The target is PagR, a transcriptional repressor from a Flavobacteriales bacterium; the chain shown may be just one domain of it. Its binding site is mostly helical, with neighboring loops, and mixes hydrophobic and charged side chains.

Target sequence: MIELKKLETASEMLKAIAHPMRIAIVDMLSDGKKLSVTEIHEALKIEQAVASHHLSILKNKGVLSHERMGKNCYYTLKHPRLSQIIICIDKCQNEI

Starting nanobody (VHH) sequence: QVQLVESGGGSVQAGGSLRLSCAASGSTSNIFVMGWYRQAPGKQRELVAAITYYGLTDYADFVKGRFTISRDNAKNTVYLQMNSLKPEDTAVYYCKASSFDSRIPGKINAYWGQGTQVTVSS

Predicted complex (target, then binder):
């Protein structure tokens, strides 16, 4: 039985990842890494507000989980295997 | 746009070690994966190892445990530490970089180095 609602959910997750900054965030959180907003915006060399905007998009679409610890929010990939999409894209380029 | 220069190849006895380097220059800001491939005479080019900008690695089954890929983002350089080398590791090793095209949305470009010879003697 085809469940179109599940396909719509998957589509919204992919749309959220489909941005250079958000791909970079998914890469940074690979291998179960847990990072704060501060660590992310400093690594990307962007304003914290810009980083928070991208993180909110990813969280709201089910790509990330977050936890508030005092004054910091820490983020992880909700589904750790999502970072594998980066490697898959590279493997699709292995034509000679 | 992107130039890749490999170094560190050479000849070594079985059980020995080599460290390959690949420095990227040019329009490097859109590179999202770099890696190493190898090609032995009469065989197809095959993946050895790949690494993303922020350090996610992927290894071919035949090299896990013996080789380690790493990168220095400040130098735009990727390394392959090759330990416990075997004669079957003899091949030309090529650096590859994958980048997003700056002009065409969705297009991905692959860049290759000229290769460096690795020879492992019994």
């Amino acid at each position: 039985m085809i469940e179109l609602k599940k396909l719509e959910t998957a589509s919204e997750m992919l749309k959220a990842i489909a941005h250079p900054m958000r791909i970079a965030i998914v890469d940074m959180l690979s291998d179960g890494k847990k990072l704060s907003v501060t660590e992310i915006h400093e690594a990307l060399k962007i304003e914290q507000a810009v980083a928070s905007h991208h993180l909110s998009i990813l969280k709201n679409k089910g790509v990330l989980s977050h936890e508030r610890m005092g004054k910091n929010c820490y983020y992880t990939l909700k589904h750790p295997r999502l970072s594998q999409i980066i490697i898959c894209i590279d493997k699709c380029q292995n034509e000679i | 746009q992107v130039q890749l220069v490999e170094s560190g190849g050479g000849s070594v006895q079985a059980g020995g070690s080599l460290r390959l380097s690949c420095a990227a220059s040019g329009s490097t800001s859109n590179i999202f994966v770099m890696g190493w491939y190898r090609q032995a005479p009469g065989k197809q080019r095959e993946l050895v190892a790949a690494i993303t900008y922020y350090g996610l690695t992927d290894y071919a089954d035949f090299v896990k445990g013996r080789f380690t890929i790493s990168r220095d983002n400040a130098k735009n350089t990727v390394y392959l530490q090759m330990n416990s080398l075997k004669p079957e590791d003899t091949a030309v090793y090529y650096c590859k970089a994958s980048s997003f095209d700056s002009r065409i949305p969705g297009k991905i470009n692959a860049y290759w180095g000229q290769g460096t010879q690795v020879t492992v003697s019994s």

Numbering runs sequentially along each chain, not by an antibody scheme. All structures and binding outcomes here are computed, and none is measured. Each mutant is built on, and compared with, the best design so far, called the incumbent. Changes are always in the binder.

## Mutant 1: CDR1 and CDR2

Q: What happens with V33E, T52R and Y54V together?

A: Predicted affinity falls sharply, and no reliable pose emerges. In the starting design, V33 rests against target D90, T52 hydrogen-bonds to target D27, and Y54 covers target A24, D27 and M28. Glutamate may repel D90, arginine may crowd its site, and valine offers less surface, but these effects cannot be separated.

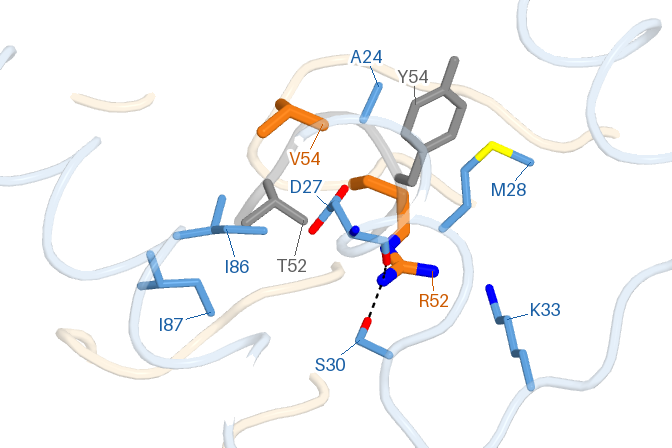
T52R and Y54V near target A24, D27, M28 and I86, with old side chains gray, new ones orange and target residues blue. In every panel, a dashed line is a polar contact in that particular model; the text follows the consensus of the predictions, so the two can differ.

## Mutant 2: position 54

Q: How does Y54R in CDR2 fare?

A: Predicted binding is reduced. Arginine keeps the backbone hydrogen bond to target D27 and still meets M28, but loses tyrosine's contact with A24 and backbone bond to K33. A broad ring seems to suit this patch better than a flexible, charged chain, even beside an aspartate.

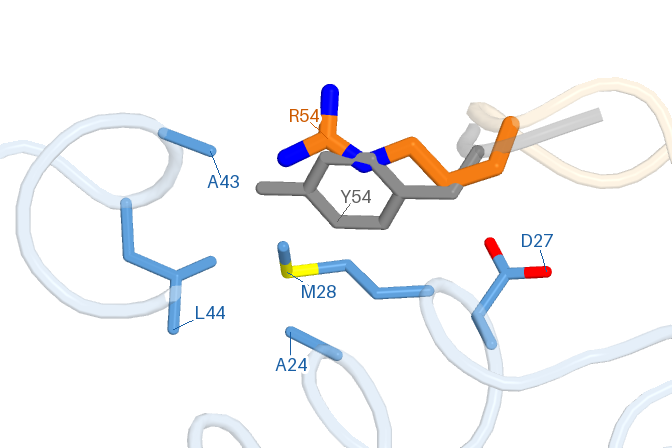
Y54R beside target A24, D27 and M28.

## Mutant 3: position 32

Q: What does F32I do in CDR1?

A: Predicted binding is essentially unchanged. Phenylalanine lies against target I89, whereas isoleucine finds no lasting partner, suggesting that this contact contributes little here. The starting design remains the incumbent.

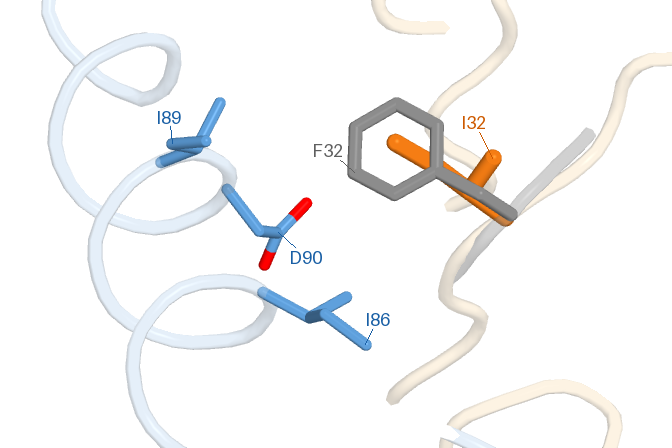
F32I near target I86, I89 and D90.

## Mutant 4: CDR1 and CDR3

Q: What follows from pairing V33I with I104D?

A: Predicted affinity rises, and both changes are carried forward. I33 touches target D90 as valine did, while position 104 has no persistent contact before or after. Binder F100 gains target I23, but the hydrogen bonds to target N94 disappear. These contacts do not clearly explain the gain, and neither change can take the credit alone.

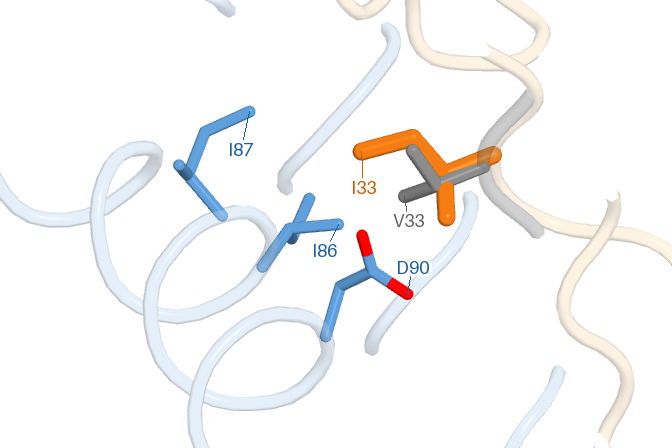
V33I beside target I86, I87 and D90.

## Mutant 5: positions 33 and 52

Q: How does the calculation treat I33A with T52R?

A: It strongly disfavors the pair and yields no dependable pose. The incumbent's I33 contact with target D90 and T52 hydrogen bond to target D27 are both at stake. Arginine could in principle pair with D27, but both mutants containing T52R fare badly. Crowding is plausible, though T52R is never tested alone.

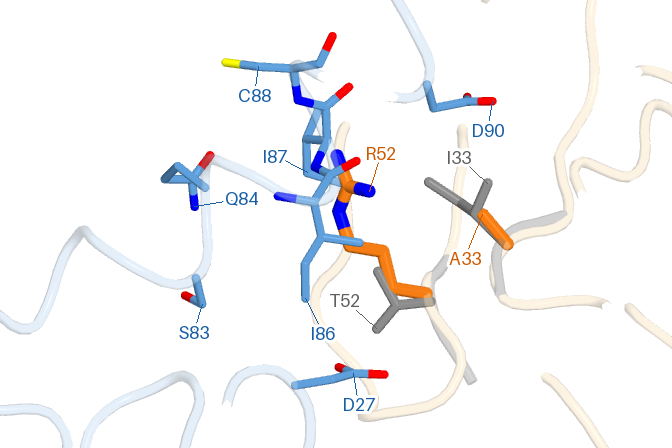
T52R and I33A, laid onto the earlier design's pose, near target D27, I86, I87 and D90.

## Mutant 6: position 108

Q: What is the effect of I108Y in CDR3?

A: Predicted affinity holds about level, so the incumbent stays. Tyrosine leans on target Q93 just as isoleucine does. Elsewhere, binder F32 reaches target I23 and I33 reaches target I86, while binder Y53 loses its backbone bond to D27. The larger ring appears to fit without a net benefit.

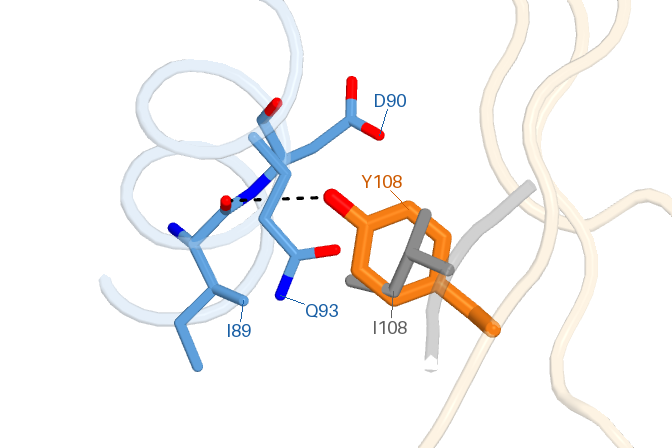
I108Y near target I89, D90 and Q93.

## Mutant 7: along CDR2

Q: What comes of combining Y54D, L56A and D58F?

A: Predicted binding is greatly reduced, with no trustworthy pose. In the incumbent, Y54 lies over target D27 and M28, L56 meets target S30, S83 and I87, and D58 forms a salt bridge with target K91. The mutant trades the ring for an acid near D27, shortens the leucine and removes the bridging charge. Any of these could contribute.

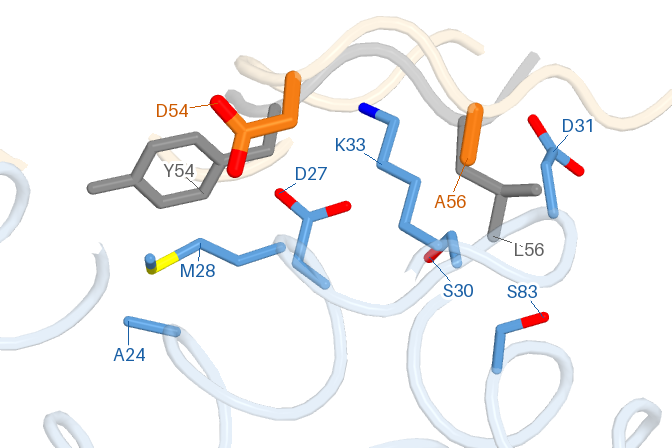
Y54D and L56A near target D27, M28, S30 and S83.

## Mutant 8: positions 32, 33 and 98

Q: Where do F32P, I33A and S98G take the design?

A: Predicted affinity drops steeply. Position 32 gives up target I86 and only grazes D27, while A33 still touches target D90. Glycine lacks the hydroxyl through which S98 hydrogen-bonds to target D90 and Q93. Losing those bonds may matter, as may proline's constraint on CDR1, but neither is isolated.

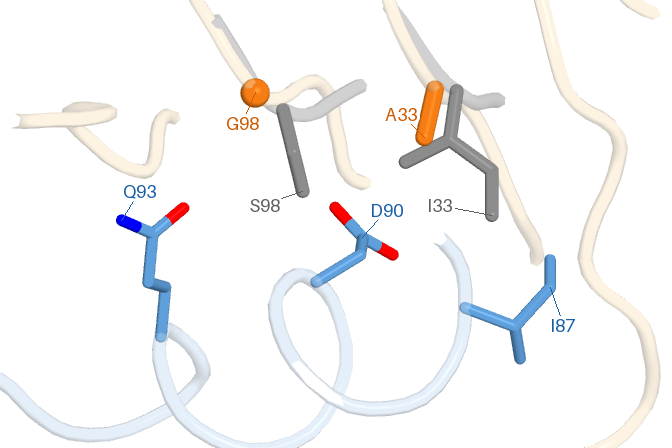
I33A and S98G near target I87, D90 and Q93.

## Mutant 9: position 110

Q: How does A110P in CDR3 compare with the incumbent?

A: The calculation is indifferent, and the change is not kept. Alanine only brushes target Q93, and proline makes no stable contact. Sitting at the rim of the interface, this position probably has little to lose.

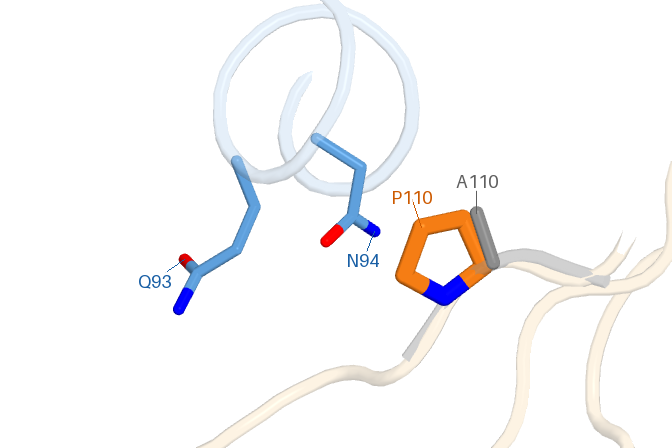
A110P near target Q93 and N94.

## Mutant 10: position 54

Q: What happens with Y54G?

A: Predicted affinity falls. Glycine preserves the backbone hydrogen bond to target D27, but the packing against D27 and M28 goes, as does the backbone bond to K33. Together with Y54R, this suggests that the tyrosine side chain itself contributes, beyond what the backbone supplies.

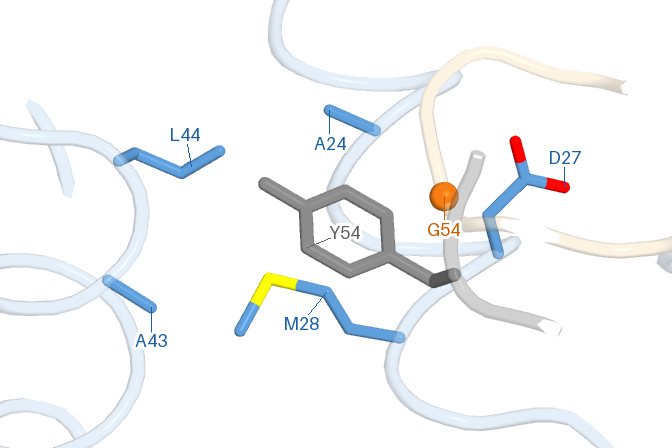
Y54G beside target A24, D27 and M28.

## Mutant 11: positions 33 and 98

Q: What do I33R and S98K do together?

A: They are heavily disfavored by the calculation, which finds no convincing pose. Both positions face target D90, with I33 resting against it and S98 donating a hydrogen bond. Positive charges look complementary, but binder K96 already pairs with D90 in the starting design. Long cationic side chains may overcrowd this spot.

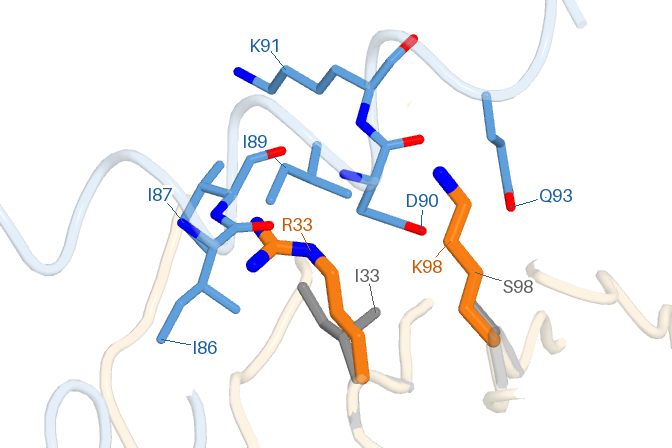
I33R and S98K, laid onto the earlier design's pose, near target I87, D90 and Q93.

## Mutant 12: position 110

Q: How does A110L turn out?

A: Predicted binding stays much the same, and the incumbent stands. Leucine reaches target Q93 and I96, where alanine hardly meets Q93, and binder Y37 and K96 regain hydrogen bonds to target N94. Added contacts near the target's C-terminus apparently count for little.

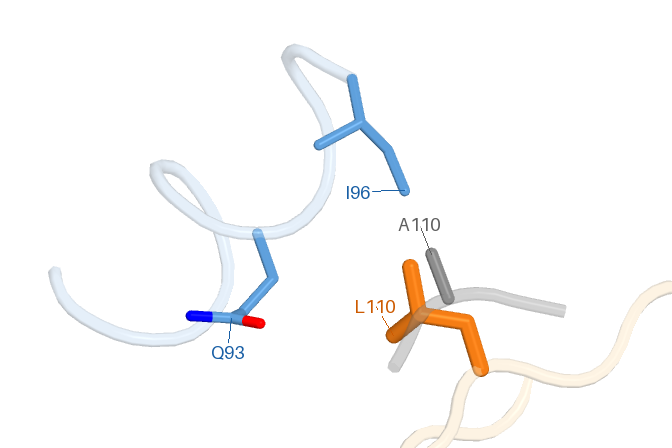
A110L beside target Q93 and I96.

## Mutant 13: position 108

Q: What does I108F bring?

A: Predicted affinity neither rises nor falls appreciably, so the change is dropped. Phenylalanine keeps isoleucine's contact with target Q93. As with tyrosine, binder F32 gains target I23 while binder Y53 loses its backbone bond to D27. Either ring seems tolerated in this incumbent.

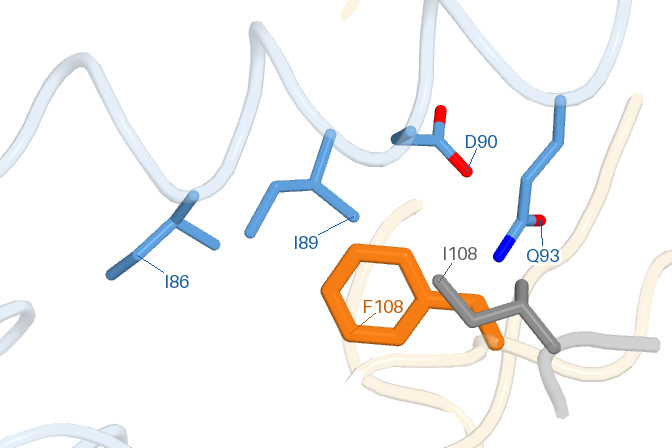
I108F near target I89, D90 and Q93.

## Mutant 14: position 53

Q: What is the result of Y53T in CDR2?

A: Predicted binding is improved, and this mutant becomes the incumbent. Both residues form a backbone hydrogen bond to target D27, so the ring appears dispensable. Binder Y37 and K96 recover hydrogen bonds to target N94, but they also do so with A110L, to no benefit. The contacts therefore leave this single-change gain unexplained.

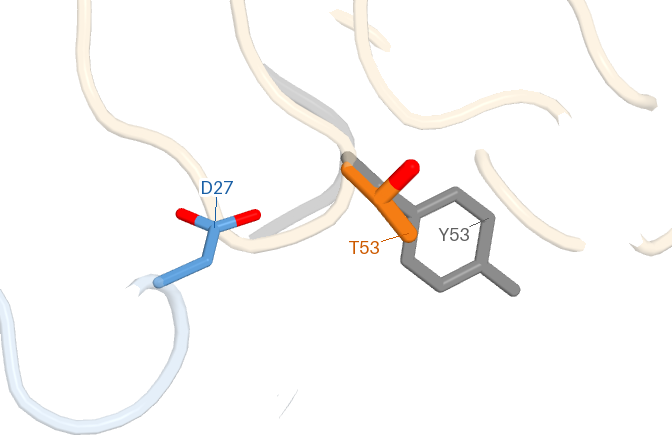
Y53T beside target D27.

## Mutant 15: CDR2 and CDR3

Q: How do D58H, D101S and I108Y fare as a set?

A: The calculation favors them, and all three join the incumbent. H58 keeps contact with target I87 but gives up the salt bridge to K91, which binder framework residue L47 now touches. S101 skims target P20, where aspartate had no regular partner. Y108 loses a backbone bond to target Q93 but still rests against it, adding contact with I89 and a hydrogen bond to D90.

A ring with a hydroxyl plausibly suits this mixed surface. However, I108Y alone is neutral in an earlier incumbent, so the credit belongs to the set.

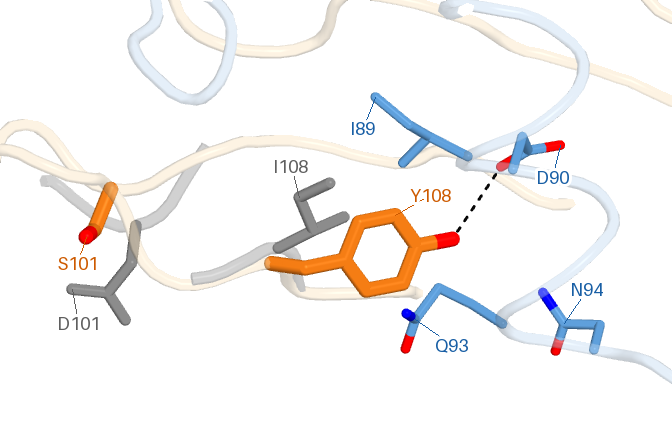
I108Y and D101S, with the old binder laid onto the new pose, and target I89, D90, Q93 and N94 drawn.

## Mutant 16: positions 52 and 104

Q: What happens with T52P and D104P?

A: Predicted affinity falls a long way, and the incumbent is retained. P52 still touches target D27 but loses threonine's hydrogen bond to it and contact with I86; neighboring binder T53 also loses its backbone bond to D27. In the incumbent, D104 now meets target H19 and forms a salt bridge with R22, and proline does neither. Lost polar pairing or altered loop shape at either position could be responsible.

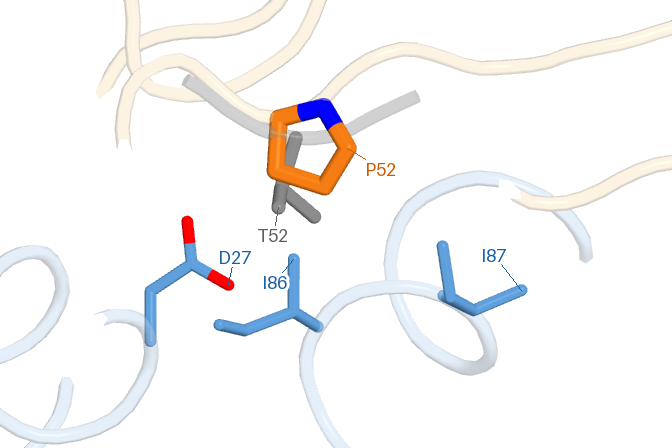
T52P near target D27, I86 and I87.

## The resulting design

The best design is mutant 15, which carries V33I, Y53T, D58H, D101S, I104D and I108Y. Its predicted binding is greatly improved over the start, and its interface is modelled with confidence.

Final sequence: QVQLVESGGGSVQAGGSLRLSCAASGSTSNIFIMGWYRQAPGKQRELVAAITTYGLTHYADFVKGRFTISRDNAKNTVYLQMNSLKPEDTAVYYCKASSFSSRDPGKYNAYWGQGTQVTVSS

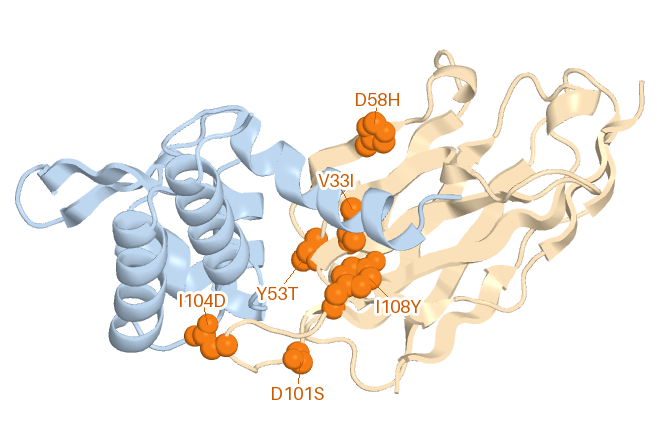
The whole final complex, with the target pale blue, the binder pale orange and side chains that differ from the start as orange spheres.

## What PagR wants from a binder

Around target D27, the predictions favor a small hydrogen-bonding threonine at binder position 52, threonine over tyrosine at 53, and tyrosine at 54 to cover target A24 and M28. Positions 53 and 54 have the clearest evidence, from single changes.

Around target D90, the preferred design supplies a salt bridge from K96, hydrogen bonds from S98 and Y108, and compact hydrophobic contact from I33. Binder F32 and H58 meet target I86 and I87, respectively. CDR3 also spreads F100 across target A18, H19, P20, I23 and I89, and pairs D104 with R22. These roles rest largely on modelled contacts and combined changes.

The predictions argue against arginine or glycine at 54. More tentatively, they disfavor combinations that put arginine or proline at 52, charge or alanine at 33, glycine or lysine at 98, or proline at 104. Position 110 appears permissive. Overall, they favor closely fitting side chains around the target's D27 and D90 over simply adding positive charge.